Interviewer: The target is an RES family NAD+ phosphorylase from Chromatiaceae.

Target sequence: MTIPPPPAGGHHKLRLLRVPAGHAWYRVSHRRYGSALHFSKGSHARWNDPHGDYGVLYLADRPETAFAETFGHGLMKRLPPAADKFIMLIELQERHLYRIRSVRDLTIALFHGPGIPALNLDARLLTTLNYQCSQAWARWTCEAPAAPAAPDGLRYSSRALPGEGINTALFDRCRDALTEEDLGALDIWHSDTEDLDIFDILDTQGWGLV

Starting minibinder sequence: SELKRRLRPAILQGMRALNQFFGDVREAVGDDEQQEEVDRVAFEVNKESYAAMKDLAKRLVARAEQ

The predicted pose of the binder on its target:
């Protein structure tokens, strides 16, 4: 059974969340890019615009989720179940953790929890390898009329850290509202608010270091 | 927690030293076959060293918190 395409209307069915100014998101990015604020275009990402009119920025709720999204997806590692897995120290040294904040309130459509059944959908939209379906729903969301504000993005469950990780995909209409802070290379990273560092992440997500 | 904060940078320094050594050896050997051998040895040494240092640090932290 295929995932249904979005309808011509029905945007009042979107479940919306107001994310207050100052809310923090996280993103891992290779240091060669010099910034984490790059909005993706093209068919390779789940929520990108199928028409290429706008870009999408992918953000994680926590450093653990950002790490899992970077190193845990199957394109980089195709391992047998429960196999030992390793990451090279250089890969951690070359990648920085960024904190992203918005200077204004954002309106975010919920594509997780009750937001999915509110649209008569199920988890297949979040797990399918057929990105045409998810991209169509993202464009439909981006085109939603203001009520009272048009969605700035959508929030969804992480496939890399299921059950715990929450991601947000931001449409580039909010680009000018975003700020970034470089928290440094992953190998030396530690939280400024919790007893959490890179070694905790490696341990809990099952990574050896080489 | 204080011991953990002191031991984890030490693990990182140990891994850096190993990577520096293998990097220097890799640079010094000139051909691809020798560089591949260095890379194979580095992987095994780094893997085992990290596991050992992590295990030791965990045991020491656990005992300090008892």
């Amino acid at each position: 059974m295929t995932i249904p395409p979005p309808p011509a209307g029905g945007h009042h069915k979107l479940r919306l969340l107001r994310v207050p100014a100052g809310h923090a998101w996280y993103r891992v990015s290779h240091r060669r890019y010099g910034s984490a604020l790059h909005f993706s275009k093209g068919s390779h990402a789940r929520w990108n615009d199928p028409h290429g009119d706008y870009g999408v920025l992918y953000l994680a709720d926590r450093p653990e989720t950002a790490f899992a999204e970077t190193f845990g997806h199957g394109l980089m590692k195709r391992l047998p179940p429960a196999a030992d897995k390793f990451i090279m120290l250089i890969e951690l040294q070359e990648r920085h953790l960024y904190r992203i904040r918005s200077v204004r309130d954002l309106t975010i459509a919920l594509f997780h929890g009750p937001g999915i059944p509110a649209l008569n959908l199920d988890a297949r939209l979040l797990t399918t390898l057929n990105y045409q379906c998810s991209q169509a729903w993202a464009r439909w969301t981006c085109e939603a009329p203001a009520a009272p504000a048009a969605p700035d993005g959508l929030r969804y469950s992480s496939r890399a850290l299921p059950g715990e990780g929450i991601n947000t995909a931001l449409f580039d209409r909010c680009r000018d509202a975003l700020t970034e802070e470089d928290l440094g290379a992953l190998d030396i990273w530690h939280s400024d608010t919790e007893d959490l560092d890179i070694f905790d992440i490696l341990d809990t997500q099952g990574w050896g270091l080489v | 927690s204080e011991l953990k904060r002191r031991l984890r940078p030490a693990i990182l320094q140990g891994m850096r030293a190993l990577n520096q050594f293998f990097g220097d050896v890799r640079e010094a050997v000139g051909d691809d076959e020798q560089q591949e051998e260095v890379d194979r040895v580095a992987f095994e040494v780094n893997k085992e060293s990290y596991a050992a240092m992590k295990d030791l640090a965990k045991r020491l932290v656990a005992r300090a918190e008892q």

Designer: All structures and binding effects here are inferred by computation rather than measured.

Interviewer: The first mutation is R8->L. In the binder's first helix, R8 lies against target D197 and F199 and forms salt bridges with D197 and D200. How does this alter recognition of the target?

Designer: Predicted recognition is about the same, so the starting design remains the baseline. Leucine keeps the F199 contact but loses the salt bridges, and binder E65 now sits near the similarly charged target D195. Those bridges appear dispensable.

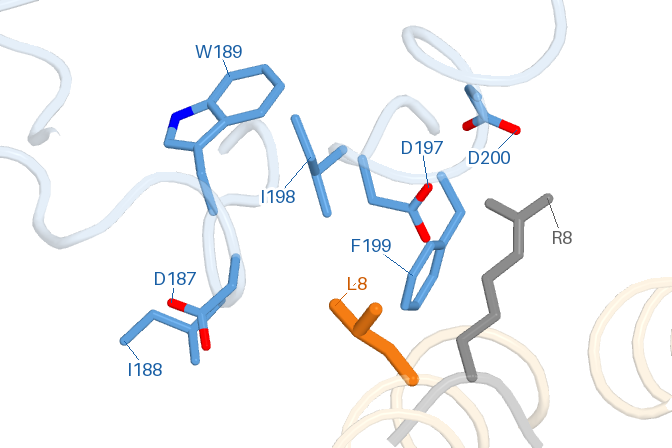
R8->L near target D197, F199 and D200, with the old side chain gray, the new one orange and target residues blue. Only one of the repeated predictions is pictured each time, with dashes for its possible hydrogen bonds; some don't hold up in repeat predictions, and the text doesn't count them.

Interviewer: Binder K4 forms a salt bridge with target D195, and binder I11 rests on target F199. Does the K4->R + I11->V design hold on more tightly?

Designer: Seemingly not; its modelled grip stays similar, and neither mutation is kept. Arginine reaches target D200 as well as D195, valine still meets F199, and binder N19 settles against target L89. Both substitutions preserve the original chemistry, which may be why little changes.

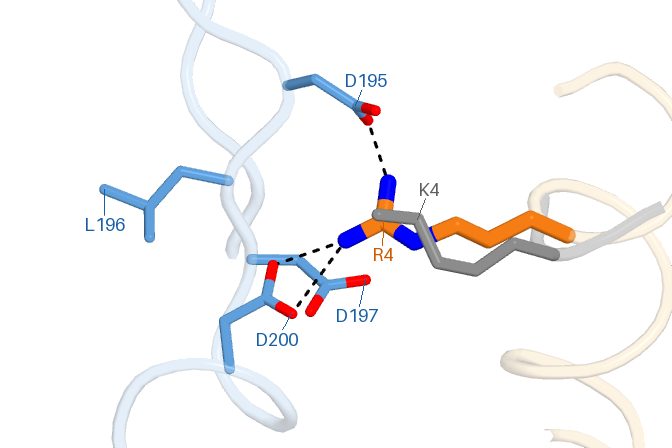
K4->R with target D195, L196, D197 and D200.

Interviewer: Can you tell me whether K4->H, replacing that same partner of target D195, improves or worsens binding?

Designer: It worsens predicted binding, so lysine stays. Histidine loses the salt bridge and only grazes target D197. Being shorter and mostly uncharged, it probably suits this acidic loop less well than lysine or arginine.

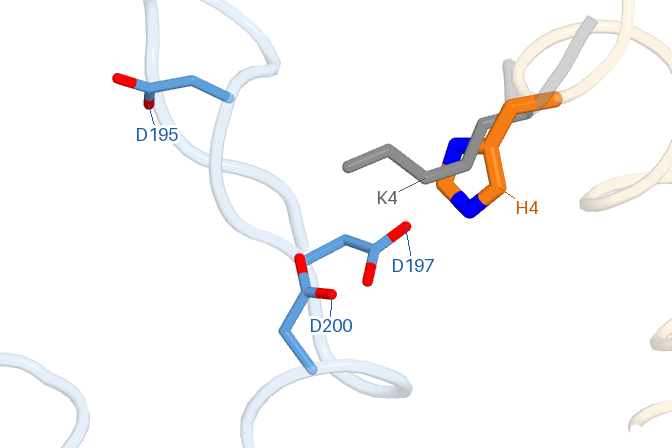
K4->H with target D195, D197 and D200.

Interviewer: N46, in the binder's second helix, touches target V210. After N46->F, does binding go down?

Designer: Yes, predicted binding falls sharply, and the baseline stands. Phenylalanine still touches V210, so the contacts alone don't explain the drop. The ring may be too bulky here.

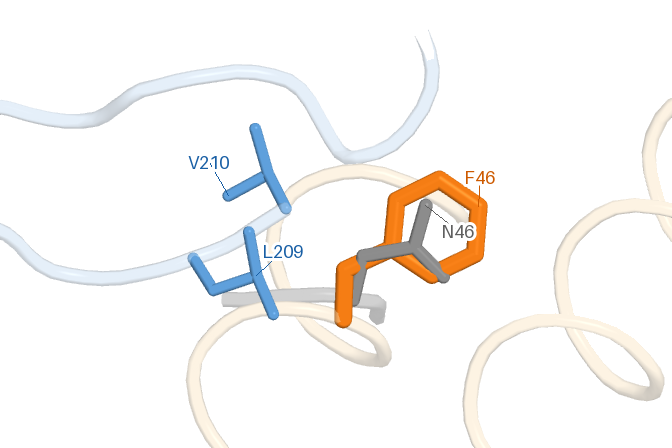
N46->F beside target L209 and V210.

Interviewer: Binder L12 lies against target D187 and F199, while binder R16 forms a salt bridge with D187. How does L12->F + R16->M alter recognition?

Designer: Recognition is predicted to worsen, so the pair is set aside. Both new side chains meet target L89, and binder S1 gains a backbone hydrogen bond to target D195. F12 keeps D187 but leaves F199, and the salt bridge disappears. This design alone cannot say which mutation is responsible.

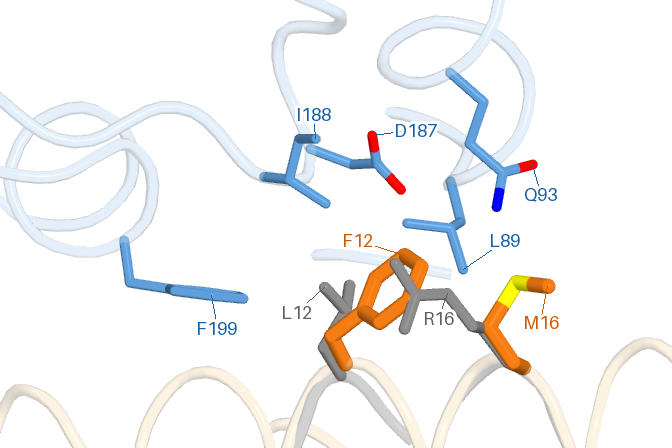
L12->F + R16->M with target L89, Q93, D187 and F199.

Interviewer: With R16->M alone replacing that partner of target D187, does the binder hold on more tightly?

Designer: Seemingly yes; the predicted grip tightens, and this becomes the baseline. Methionine only brushes target L89 and Q93. Elsewhere, binder S1 and K4 gain backbone-mediated hydrogen bonds with target D195, while binder R8 meets target H190 and loses its bridge to D200. The benefit may come from these wider adjustments. It also points to L12->F as the liability in the previous pair.

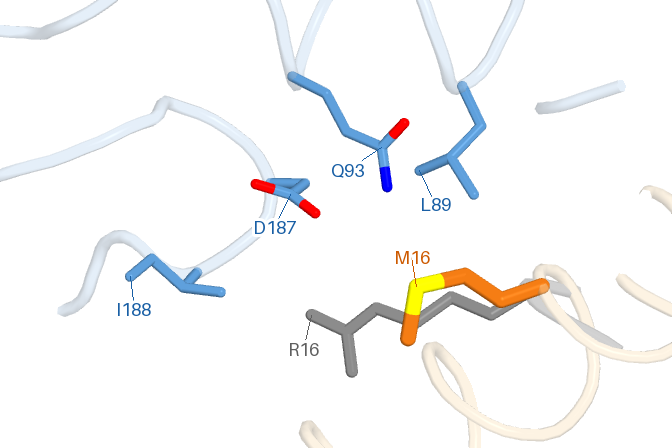
R16->M with target L89, Q93, D187 and I188.

Interviewer: S1, at the binder's tip, now has that backbone hydrogen bond to target D195. Does S1->Y improve or worsen binding?

Designer: It worsens computed binding, and serine stays. Tyrosine finds no stable partner, and binder K4 also loses its hydrogen bond to the D195 backbone. Loosening this end plausibly outweighs any relief from binder E65 no longer being near D195.

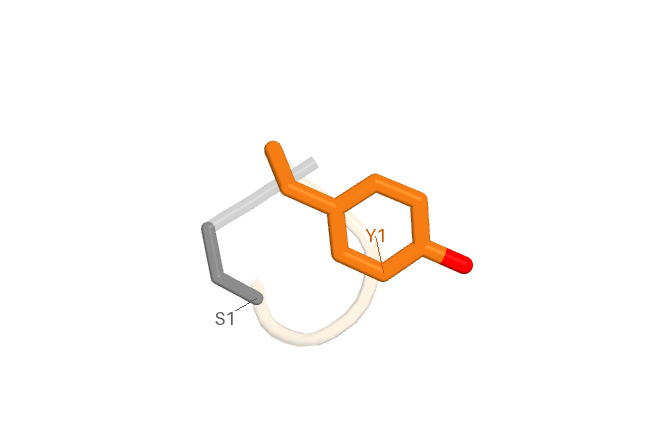
S1->Y, with the old binder laid onto the new pose and no target residue close enough to draw.

Interviewer: Binder R8 currently touches target H190, D197 and F199, with a salt bridge to D197. After R8->H, does binding go down?

Designer: No, predicted binding goes up instead, and H8 joins M16 in the baseline. Histidine hydrogen-bonds to D197 while lying against both D197 and F199. A compact polar ring may suit this boundary between acidic and aromatic surfaces better than flexible arginine, or leucine, whose side chain cannot hydrogen-bond.

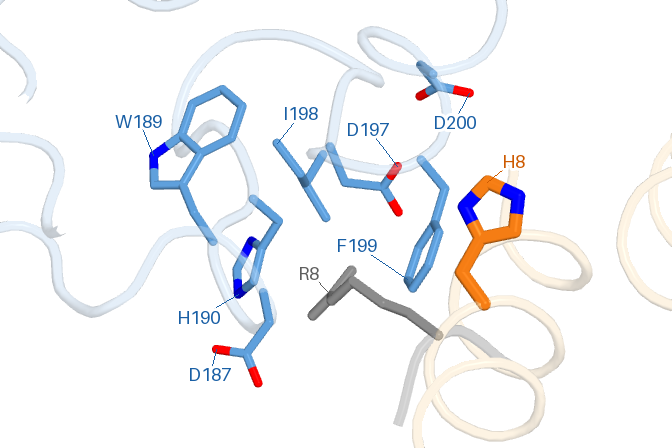
R8->H with target H190, D197, F199 and D200.

Interviewer: N19, in the binder's first helix, makes only glancing contact with target L89. How does N19->Q alter recognition?

Designer: Modelled recognition is essentially unchanged, and so the baseline holds. The longer glutamine reaches target Q93 with a hydrogen bond, which perhaps does little more than replace bonds to water.

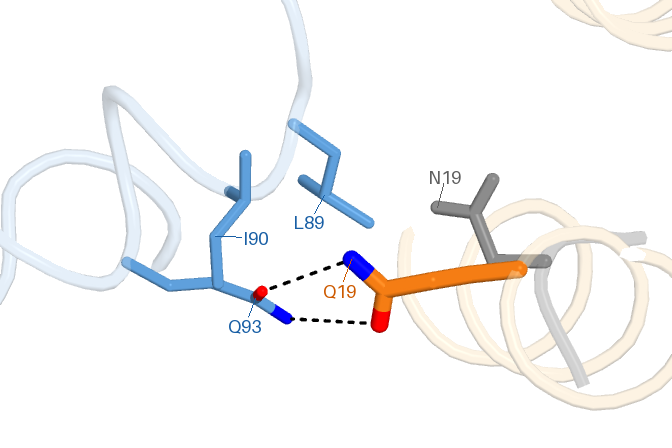
N19->Q beside target L89, I90 and Q93.

Interviewer: Binder L12 now contacts target L89, D187 and F199, and Y50 in the binder's second helix covers target F199, G208 and L209. Does L12->R + Y50->L hold on more tightly?

Designer: Seemingly not; its predicted grip loosens greatly, and neither mutation is kept. The binder cannot be placed reliably, so the new contacts are unknown. Adding charge to a largely hydrophobic patch and removing a broad ring could each hurt.

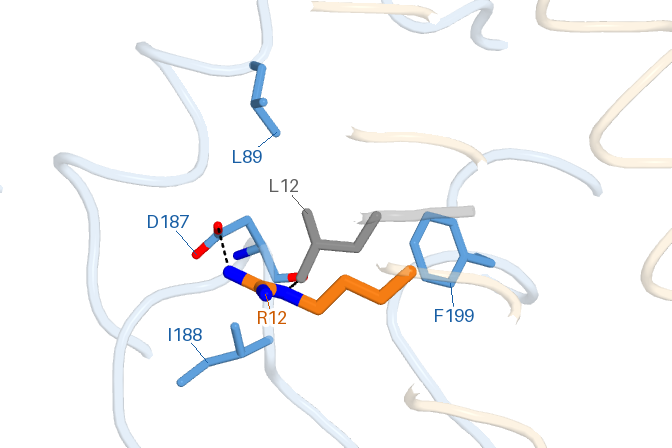
L12->R with target L89, D187, I188 and F199.

Interviewer: F43, in the binder's second helix, sits against target F86 and V210. Does F43->N improve or worsen binding?

Designer: It is expected to worsen it, so phenylalanine stays. Asparagine loses F86 and scarcely reaches V210, although binder K47 now meets V210. A small polar side chain is probably poor cover for these hydrophobic strand residues.

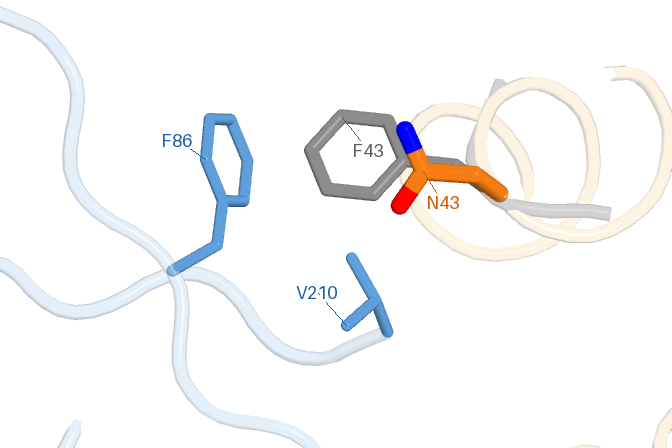
F43->N beside target F86 and V210.

Interviewer: Back at binder N46, which rests on target V210, does binding go down after N46->L?

Designer: No, it stays level in the prediction, and asparagine is retained. Leucine keeps the V210 contact. Hydrophobicity therefore seems tolerated, suggesting that phenylalanine's problem is size or shape.

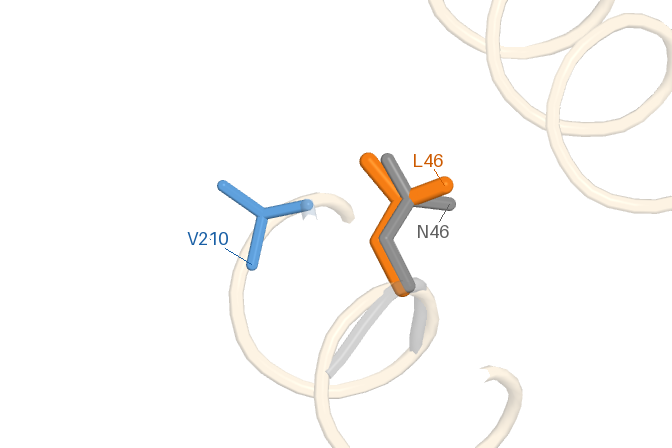
N46->L beside target V210.

Interviewer: How does Y50->M, replacing the binder ring that covers target F199, G208 and L209, alter recognition?

Designer: Predicted recognition becomes far worse, so tyrosine stays. Methionine touches target F199, L202 and L209 but loses G208, and the binder shifts. Binder M16 now leans on target L89 and V210, and binder N19 hydrogen-bonds to the target L209 backbone, but binder S1 and K4 lose their bonds to target D195. Tyrosine's flat ring may set the position of the whole binder.

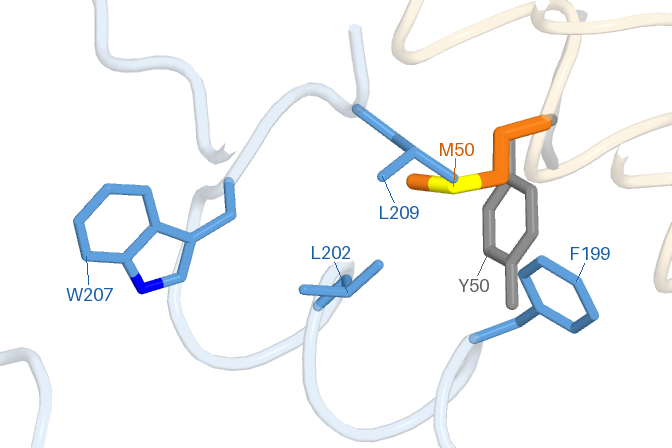
Y50->M with target F199, L202, W207 and L209, the old binder laid onto the new pose.

Interviewer: Binder I11 also rests on target F199. Can you tell me whether I11->F improves or worsens binding?

Designer: It worsens modelled binding, and isoleucine stays. Phenylalanine makes no lasting target contact. Since valine keeps the F199 contact, the site probably accommodates compact branched side chains more easily than a large ring.

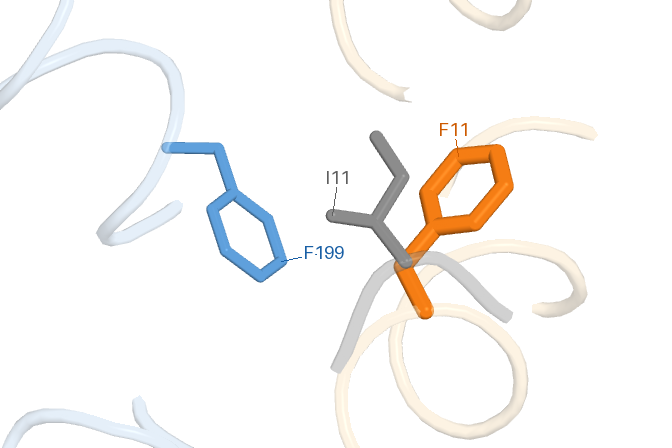
I11->F with target F199.

Interviewer: Binder N19 grazes target L89, while K58, in the binder's second helix, lies against target D203 and forms a salt bridge with it. Does N19->Q + K58->D improve or worsen binding?

Designer: It improves predicted binding, and both mutations enter the baseline. Q19 rests on L89 and hydrogen-bonds to target Q93, while D58 puts a negative charge near D203. N19->Q alone looks neutral, so the gain seems to need K58->D, by itself or in combination. The contacts don't explain this, as like charges should repel.

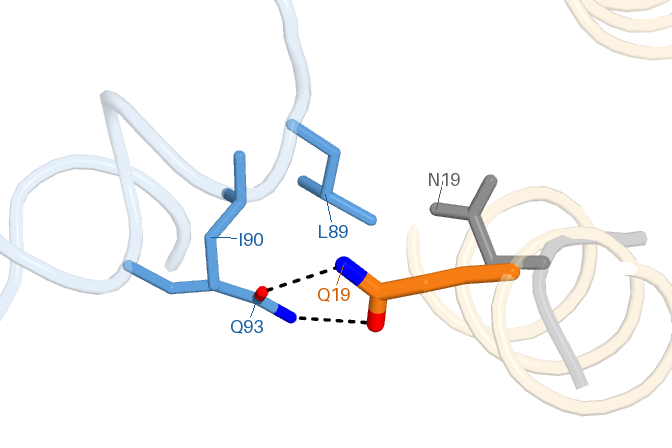
N19->Q, from the paired mutation, with target L89, I90 and Q93.

Interviewer: Which design ranks best overall?

Designer: The one carrying R8->H + R16->M + N19->Q + K58->D. It is predicted to bind far better than the start, with a confidently modelled interface.

Its sequence: SELKRRLHPAILQGMMALQQFFGDVREAVGDDEQQEEVDRVAFEVNKESYAAMKDLADRLVARAEQ

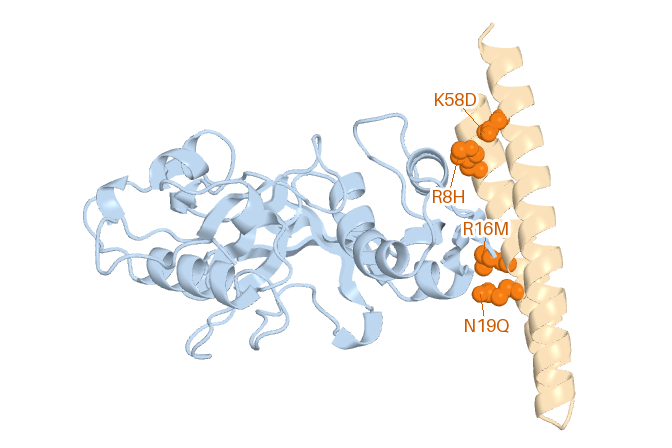
The whole final complex, with the target pale blue, the binder pale orange and side chains that differ from the start as orange spheres.

Interviewer: What does this target want from a binder?

Designer: The predictions favor hydrophobic cover over target F199, L209, V210 and F86. On the binder, that means tyrosine at 50, phenylalanine at 43, leucine at 12 and a compact branched residue at 11. Binder M15, K47 and K54 also contact this surface, though no mutation tests them.

Around the target's acidic D195 and D197, they favor serine at binder position 1, a long positive side chain at 4 and histidine at 8. Methionine is preferred at 16, and glutamine at 19 together with aspartate at 58, so a salt bridge is not always worth preserving.

They disfavor large aromatic rings at binder positions 1, 11, 46 and probably 12, histidine at 4 and a small polar residue at 43. The steepest predicted losses come with phenylalanine at 46 or in designs that give up the tyrosine at 50.